# Substitutions in a nanobody designed against a UBP-type domain

The target was a UBP-type domain-containing protein, or possibly one domain of it, with the sequence: MRSRAGRATRRAQDTGAPPTCEHLATLNADPSPNTPSSCEGCAELGEVTWAHLRMCMTCGHVGCCDSSPHQHATEHFRRSGHPVMRSAEPGESWRWCYIDLRVG

The starting binder was a nanobody (VHH) of 119 residues: QLQLVESGGGLVQPGGSLRLSCEASGFTNYFDTTYWYRQAPGKQRELVAFITNGDSAMYADSVKGRFTISRDNAKNTVYLQMNSLRPEDTAIYYCAKIVDSPAGIRAYWGKGTPVTVSS

The two are predicted to dock like this:
């Protein structure tokens, strides 16, 4: 049986993860997505291929995930400093804080 | 496969300097942001700095002007140069990278390297 201890040992328990993430806890915005189902940055490049989409919870920017060629969601964080995004995929409600590296 | 290994921690007197290294292996995404965090005894883990593939850097207010983050892509390594160290900089220092994929987003953390600033 293959051990899974190596993949999990550096998660929250082993590193003393913070008890809360203030960016997630204080988020009260619920913007509309700037696009219904496309990556804004890819559209500006004339490209239509991405893996999954993410939406900025500050301003509604929709960008492609890091498995996509251009990684526009992370690029948006780098440029704007907006700390929280969520999945923009159907049926997903998880959010991510880029500053505290937490799902919420 | 995905591994981050910190090194360079140790004991140093106030006013001293240390350079921490974070060597990454197994990551295929060259646009990753690399983070440095620290956790002092009894405190929450806090962001120290991050650097992007475009070499833009962000620093926590508590370390601005004293710490410098940099990258050597040839060695797949990110550095944290820590100058003018103070006792309140005592902590375990961790590097982290994120991967945001169709399976979701997650952070990968190193095991940490301890830094003690004391007489």

All structures and binding outcomes described here came from computation, and none was measured. Residues are numbered sequentially along each chain, without an antibody numbering scheme.

The site on the target combined a hydrophobic patch (W94, W96, Y98, L101), a polar loop (C65 to Q71) near R54, and a helix bearing T74, F77 and R78. At the start, binder I98, I105 and A107 in CDR3 covered the patch, together with Y35 in CDR1 and framework residues Y37 and W109. Binder N29 and D100 engaged the polar loop, while CDR2 lay against the helix. Each step was made on the best design so far, called the reference, and its substitutions were kept only if they improved on it.

1. I105P replaced a CDR3 isoleucine that rested on target W94 and W96. The substitution was predicted to be neutral. Proline met the same tryptophans in a shifted pose, and binder T33 gained a hydrogen bond to target Q71. A compact ring apparently served this surface about as well as a branched chain.

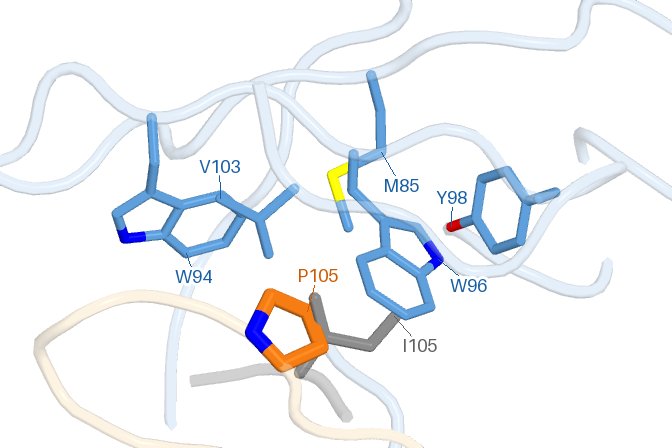
I105P beside target W94 and W96, with the old side chain in gray, the new one in orange and target residues in blue. The close-ups each come from a single predicted structure, whose polar contacts are dashed; the text counts only contacts that most of the models share.

2. F31D/T34M altered CDR1, where F31 grazed target Q71 and T34 had no persistent partner on the target. The pair came out behind in the prediction. Neither new residue made steady contact, but the binder shifted, gaining some interactions while its Y35 lost packing against target L101. The cost may have been indirect and could not be assigned to either substitution.

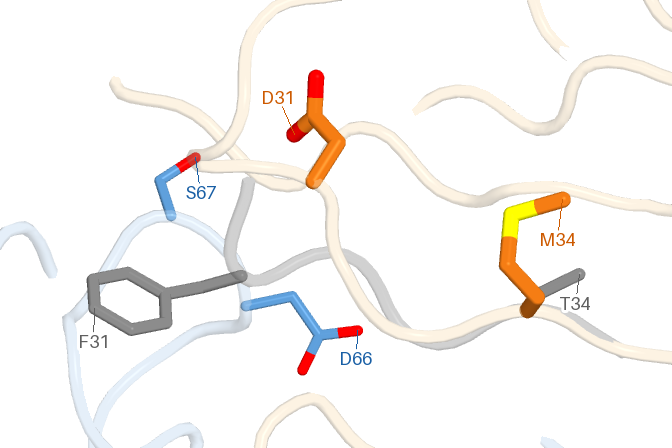
F31D/T34M near target D66 and S67, with the old binder superimposed on the new pose.

3. F31Y/A107V added a hydroxyl to the ring that grazed target Q71 and enlarged a CDR3 alanine lying on target L101. By the model, the variant was about as likely to bind as the reference. The pose moved, with Y31 only brushing the polar loop and V107 meeting target W96 instead of L101, perhaps an even exchange of hydrophobic contacts.

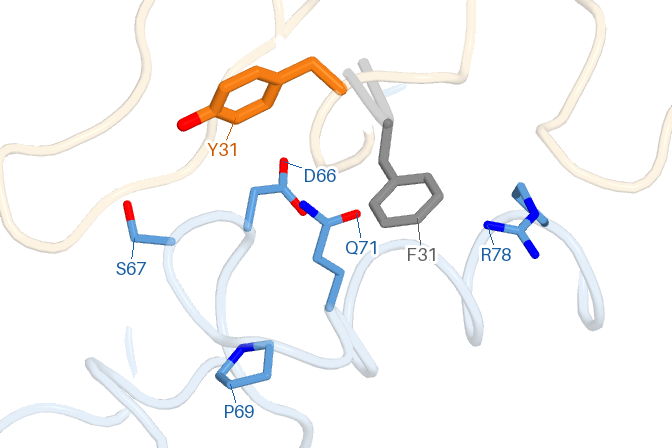
F31Y with target D66, S67, P69 and Q71.

4. M58W/I98V replaced a CDR2 methionine that had no stable target contact and shortened a CDR3 isoleucine seated on target W96 and Y98. The pair was predicted to boost binding and became the reference. W58 lay against target R78, V98 retained target W96, and binder N53 gained a backbone hydrogen bond with target Q71. An indole can offer arginine both packing and a cation–π interaction, a plausible source of the gain, although neither substitution was tested alone.

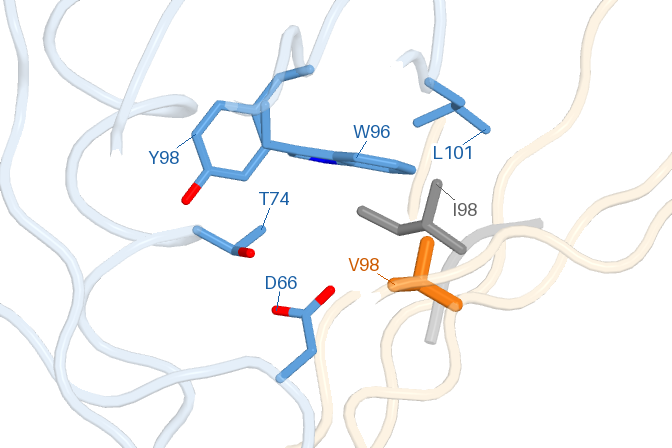
I98V among target W96, Y98 and L101.

5. G54R/A103G changed a CDR2 glycine and a CDR3 alanine, neither in steady contact with the target. The variant came out level in the prediction and was not kept. Binder R54 reached target H70 and binder T33 gained a hydrogen bond to target D66, while G103 stayed free. Either these contacts were worth little, or the flexibility of the new glycine offset them.

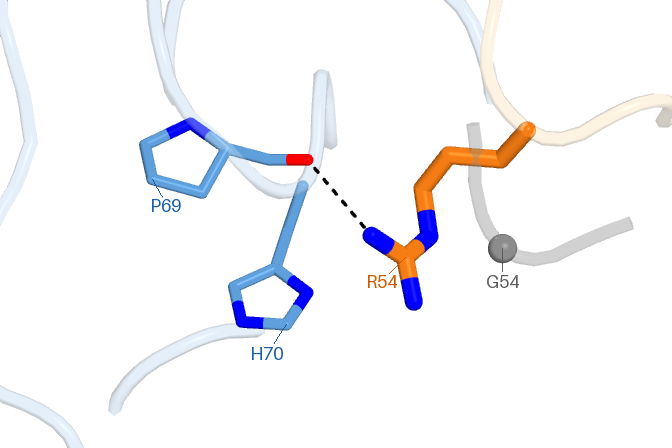
Binder G54R next to target P69 and H70.

6. F31I/I105A reduced two hydrophobic side chains. In this reference, F31 leaned on target P69 and shared a backbone hydrogen bond with Q71, while I105 covered target W94 and W96. The pair was predicted to be deleterious. I31 only skimmed the polar loop, although A105 still touched both tryptophans and backbone hydrogen bonds appeared elsewhere. Alanine may have covered the rings too thinly, but a cost from I31 could not be excluded.

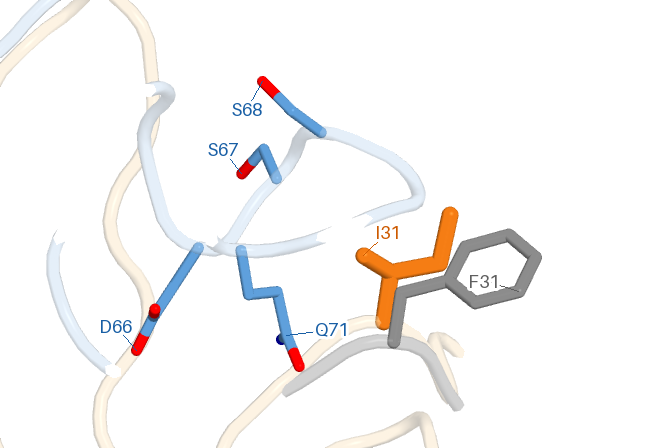
F31I near target D66, S67, S68 and Q71, with the old binder overlaid on the new pose.

7. Y35F/A96S removed a hydroxyl from a CDR1 tyrosine packed against target L101 and added one to a CDR3 alanine that lightly touched the same leucine. The calculation disfavored the variant. Both new residues kept their predecessors' contacts, which therefore did not explain the result. A polar serine beside leucine and the loss of the tyrosine hydroxyl were both possible causes.

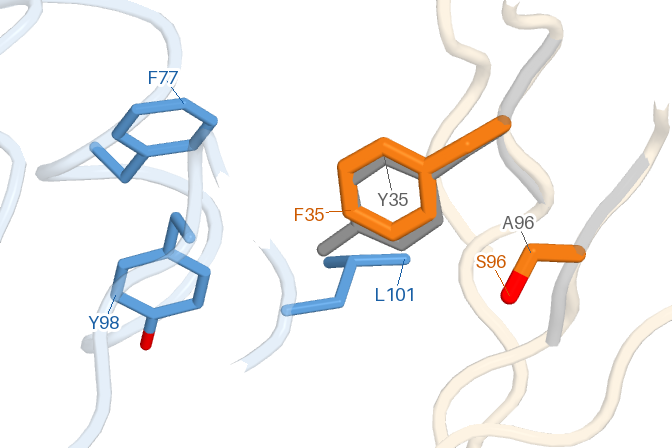
Y35F/A96S with target F77, Y98 and L101, the old binder superimposed on the new pose.

8. I105P was repeated, now alongside W58 and V98, with the isoleucine still resting on target W94 and W96. It was again predicted to be neutral, and the reference stood. Proline preserved the tryptophan contacts, and binder D100 gained hydrogen bonds to target S67, seemingly too small an adjustment to matter alone.

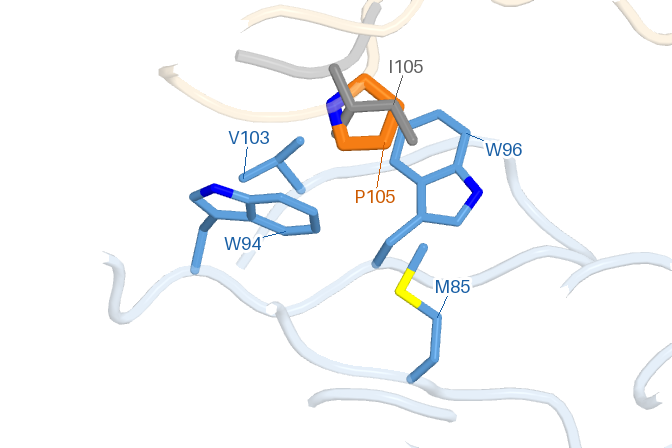
I105P facing target M85, W94, W96 and V103.

9. F50W/T52N altered the CDR2 surface opposite the helix. F50 had packed against target F77 and R78, and T52 had brushed target Q71, T74 and E75. The pair was predicted to diminish binding. W50 kept R78 but lost F77, and N52 found no lasting partner. In the shifted pose, binder S56 left target R78, binder N53 lost its bond to Q71, and binder D100 approached the similarly charged target D66. The larger ring may have fitted poorly, though its effect was not separated from that of N52.

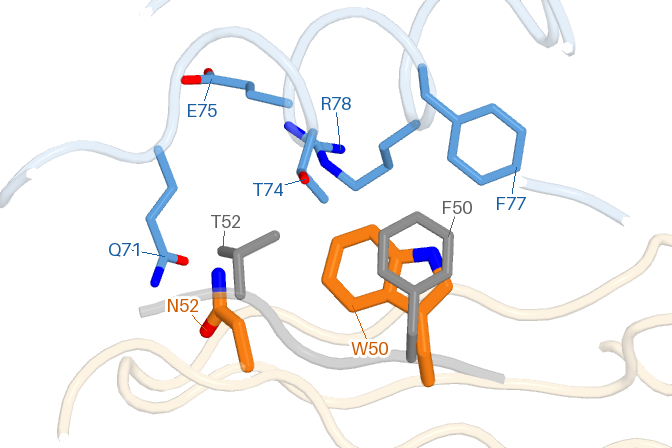
F50W/T52N opposite target Q71, T74, E75, F77 and R78.

10. F31N put a small amide in place of the phenylalanine that contacted target P69 and Q71. The calculation neither favored nor disfavored it. N31 kept only a glancing contact with Q71, suggesting that aromatic packing on P69 had contributed little.

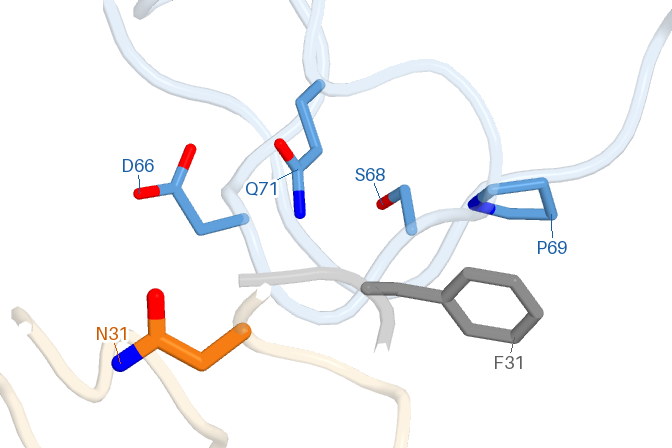
F31N beside target D66, S68, P69 and Q71.

11. V98F/D100T changed two CDR3 residues. V98 sat on target W96, while D100 formed a salt bridge with target R54, packed against C65 and shared a backbone hydrogen bond with S67. By the model, the variant was far less likely to bind. It could not be placed reliably on the target, so no new contacts could be assigned. Crowding by phenylalanine, loss of the carboxylate, or both might have been responsible.

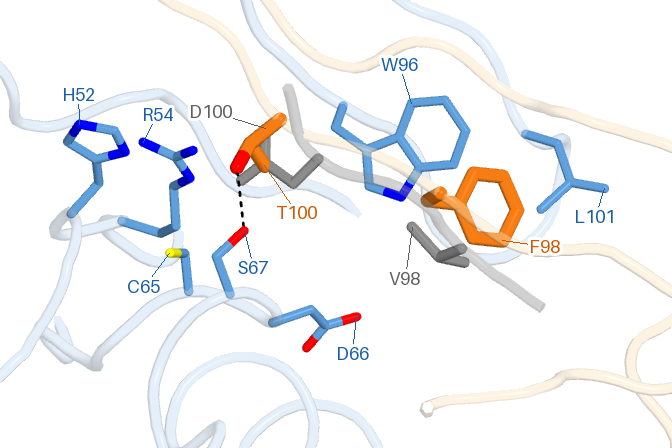
V98F/D100T with target R54, C65, S67 and W96.

12. T33V/I105V replaced a CDR1 threonine hydrogen-bonded to target Q71 and trimmed the isoleucine on target W94 and W96. Predicted binding was essentially unchanged. V33 nestled against target D66, Q71 and T74, while V105 kept only W94. Binder D32 and Y35 gained hydrogen bonds, but Y37 lost its bond to the backbone of target I99, so gains and losses may have cancelled.

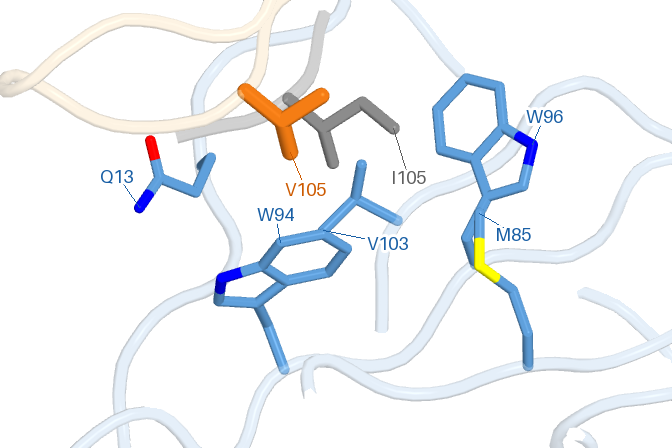
I105V near target M85, W94, W96 and V103.

13. D100T/A107E removed the aspartate that engaged target R54, C65 and S67, and introduced glutamate where alanine lay on target L101. The variant came out far behind in the prediction, with no dependable binding geometry. A charge against leucine would probably be costly, but the substitution shared with step 11 pointed toward D100T.

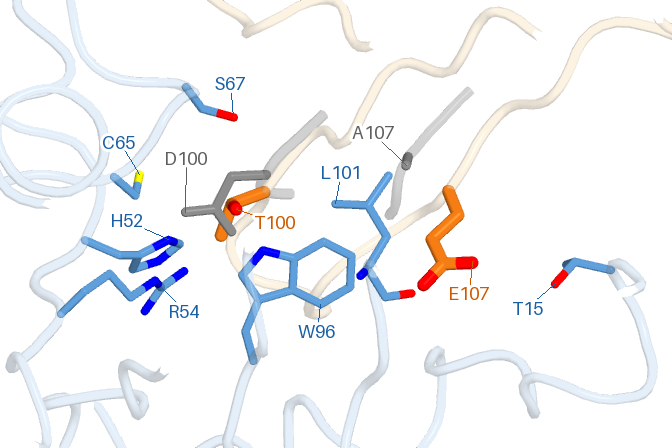
D100T/A107E with target R54, C65, S67 and L101.

14. S56W greatly enlarged a CDR2 serine that rested against target R78. It was predicted to be deleterious. The tryptophan scarcely reached R78, the binder moved, and its N53 lost the backbone hydrogen bond with target Q71. With binder F50 and W58 already around that arginine, there was probably little room for another ring.

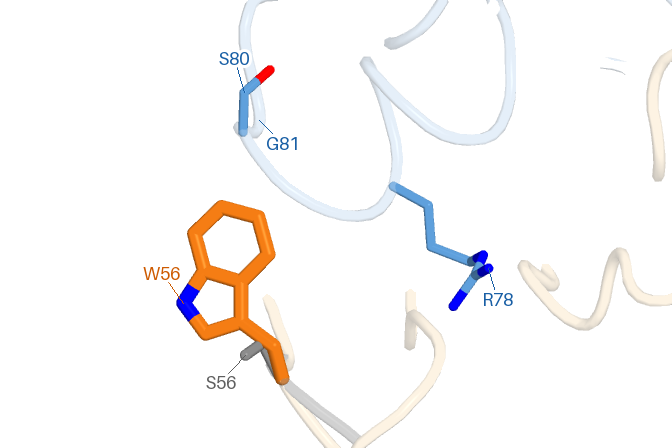
S56W near target R78, S80 and G81, with the old binder overlaid on the new pose.

15. G54R/I105P combined two earlier substitutions, at the CDR2 glycine with no steady partner and the isoleucine on target W94 and W96. The calculation favored the pair, and both were carried forward. Binder R54 packed against target H70 and also hydrogen-bonded to it, while P105 retained both tryptophans. Binder D100 gained a bond to the backbone of target S67, although N53 lost its bond to Q71. Since steps 5 and 8 were neutral, the benefit may have required both the H70 contact and a stiffer CDR3.

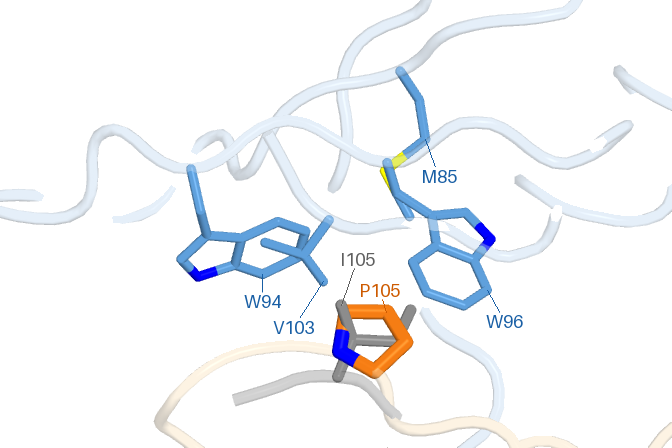
I105P with target M85, W94, W96 and V103.

16. D100T was made alone, removing an aspartate that now hydrogen-bonded to the backbone of target D66 and S67. It was predicted to diminish binding sharply. T100 held no stable contact, and the displaced binder lost the bonds from its N53 and R54 to target P69 and H70, despite some new packing elsewhere. The carboxylate thus appeared to anchor the binder on the polar loop, and its loss could have sufficed to explain steps 11 and 13.

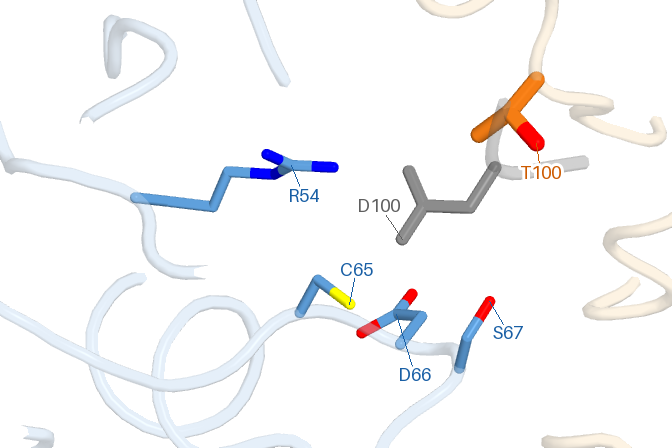
D100T beside target R54, C65, D66 and S67.

17. F31D replaced the CDR1 phenylalanine, which by now made no consistent contact with the target. It was predicted to be beneficial and was kept. D31 had no steady partner either, so the contacts offered no explanation, although an exposed position might suit a charged residue. The contrast with step 2 could reflect either T34M or the different reference.

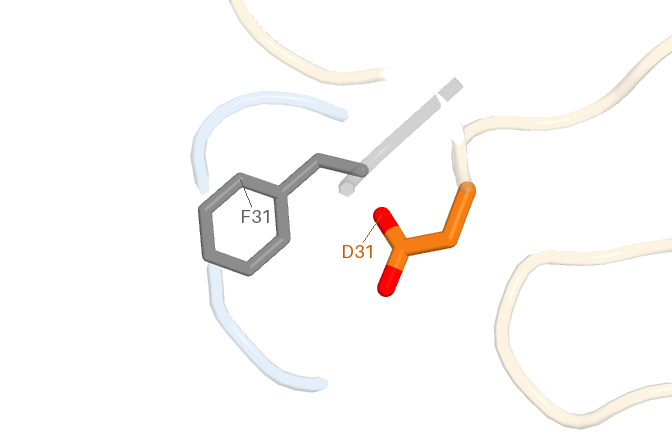
F31D with the old binder superimposed on the new pose and no target residue close enough to draw.

The best design carried F31D/G54R/M58W/I98V/I105P. By the model it was far more likely to bind than the start, with moderate confidence in its predicted interface. Its sequence was: QLQLVESGGGLVQPGGSLRLSCEASGFTNYDDTTYWYRQAPGKQRELVAFITNRDSAWYADSVKGRFTISRDNAKNTVYLQMNSLRPEDTAIYYCAKVVDSPAGPRAYWGKGTPVTVSS

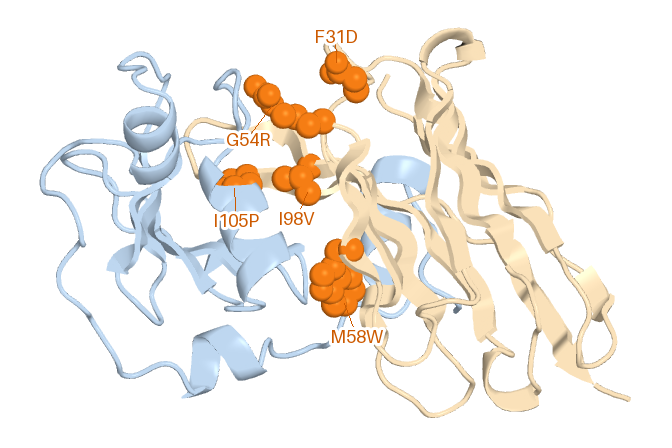
The final complex, with the target in pale blue, the binder in pale orange and the side chains changed from the start as orange spheres.

At the target's polar loop, the predictions most clearly favored keeping aspartate at binder position 100, hydrogen-bonded to target S67. Binder D32, N53 and R54 added hydrogen bonds to target Q71, P69 and H70, respectively. Nearby position 31 needed no aromatic ring, and aspartate was preferred there in the final background.

On the hydrophobic patch, the favored design used compact nonpolar side chains, V98, P105 and A107, with binder Y35, Y37 and W109 gathered around target L101. At the helix, it placed L47 and F50 against target F77, and F50, W58 and a small S56 around target R78. The gains from M58W/I98V and G54R/I105P were seen only as pairs.

The predictions argued most strongly against replacing binder D100 with threonine. They also disfavored tryptophan at position 56 and the pairs F50W/T52N, Y35F/A96S, F31I/I105A and F31D/T34M. Bulk at position 98 and charge at position 107 remained doubtful on chemical grounds, but neither was tested apart from D100T.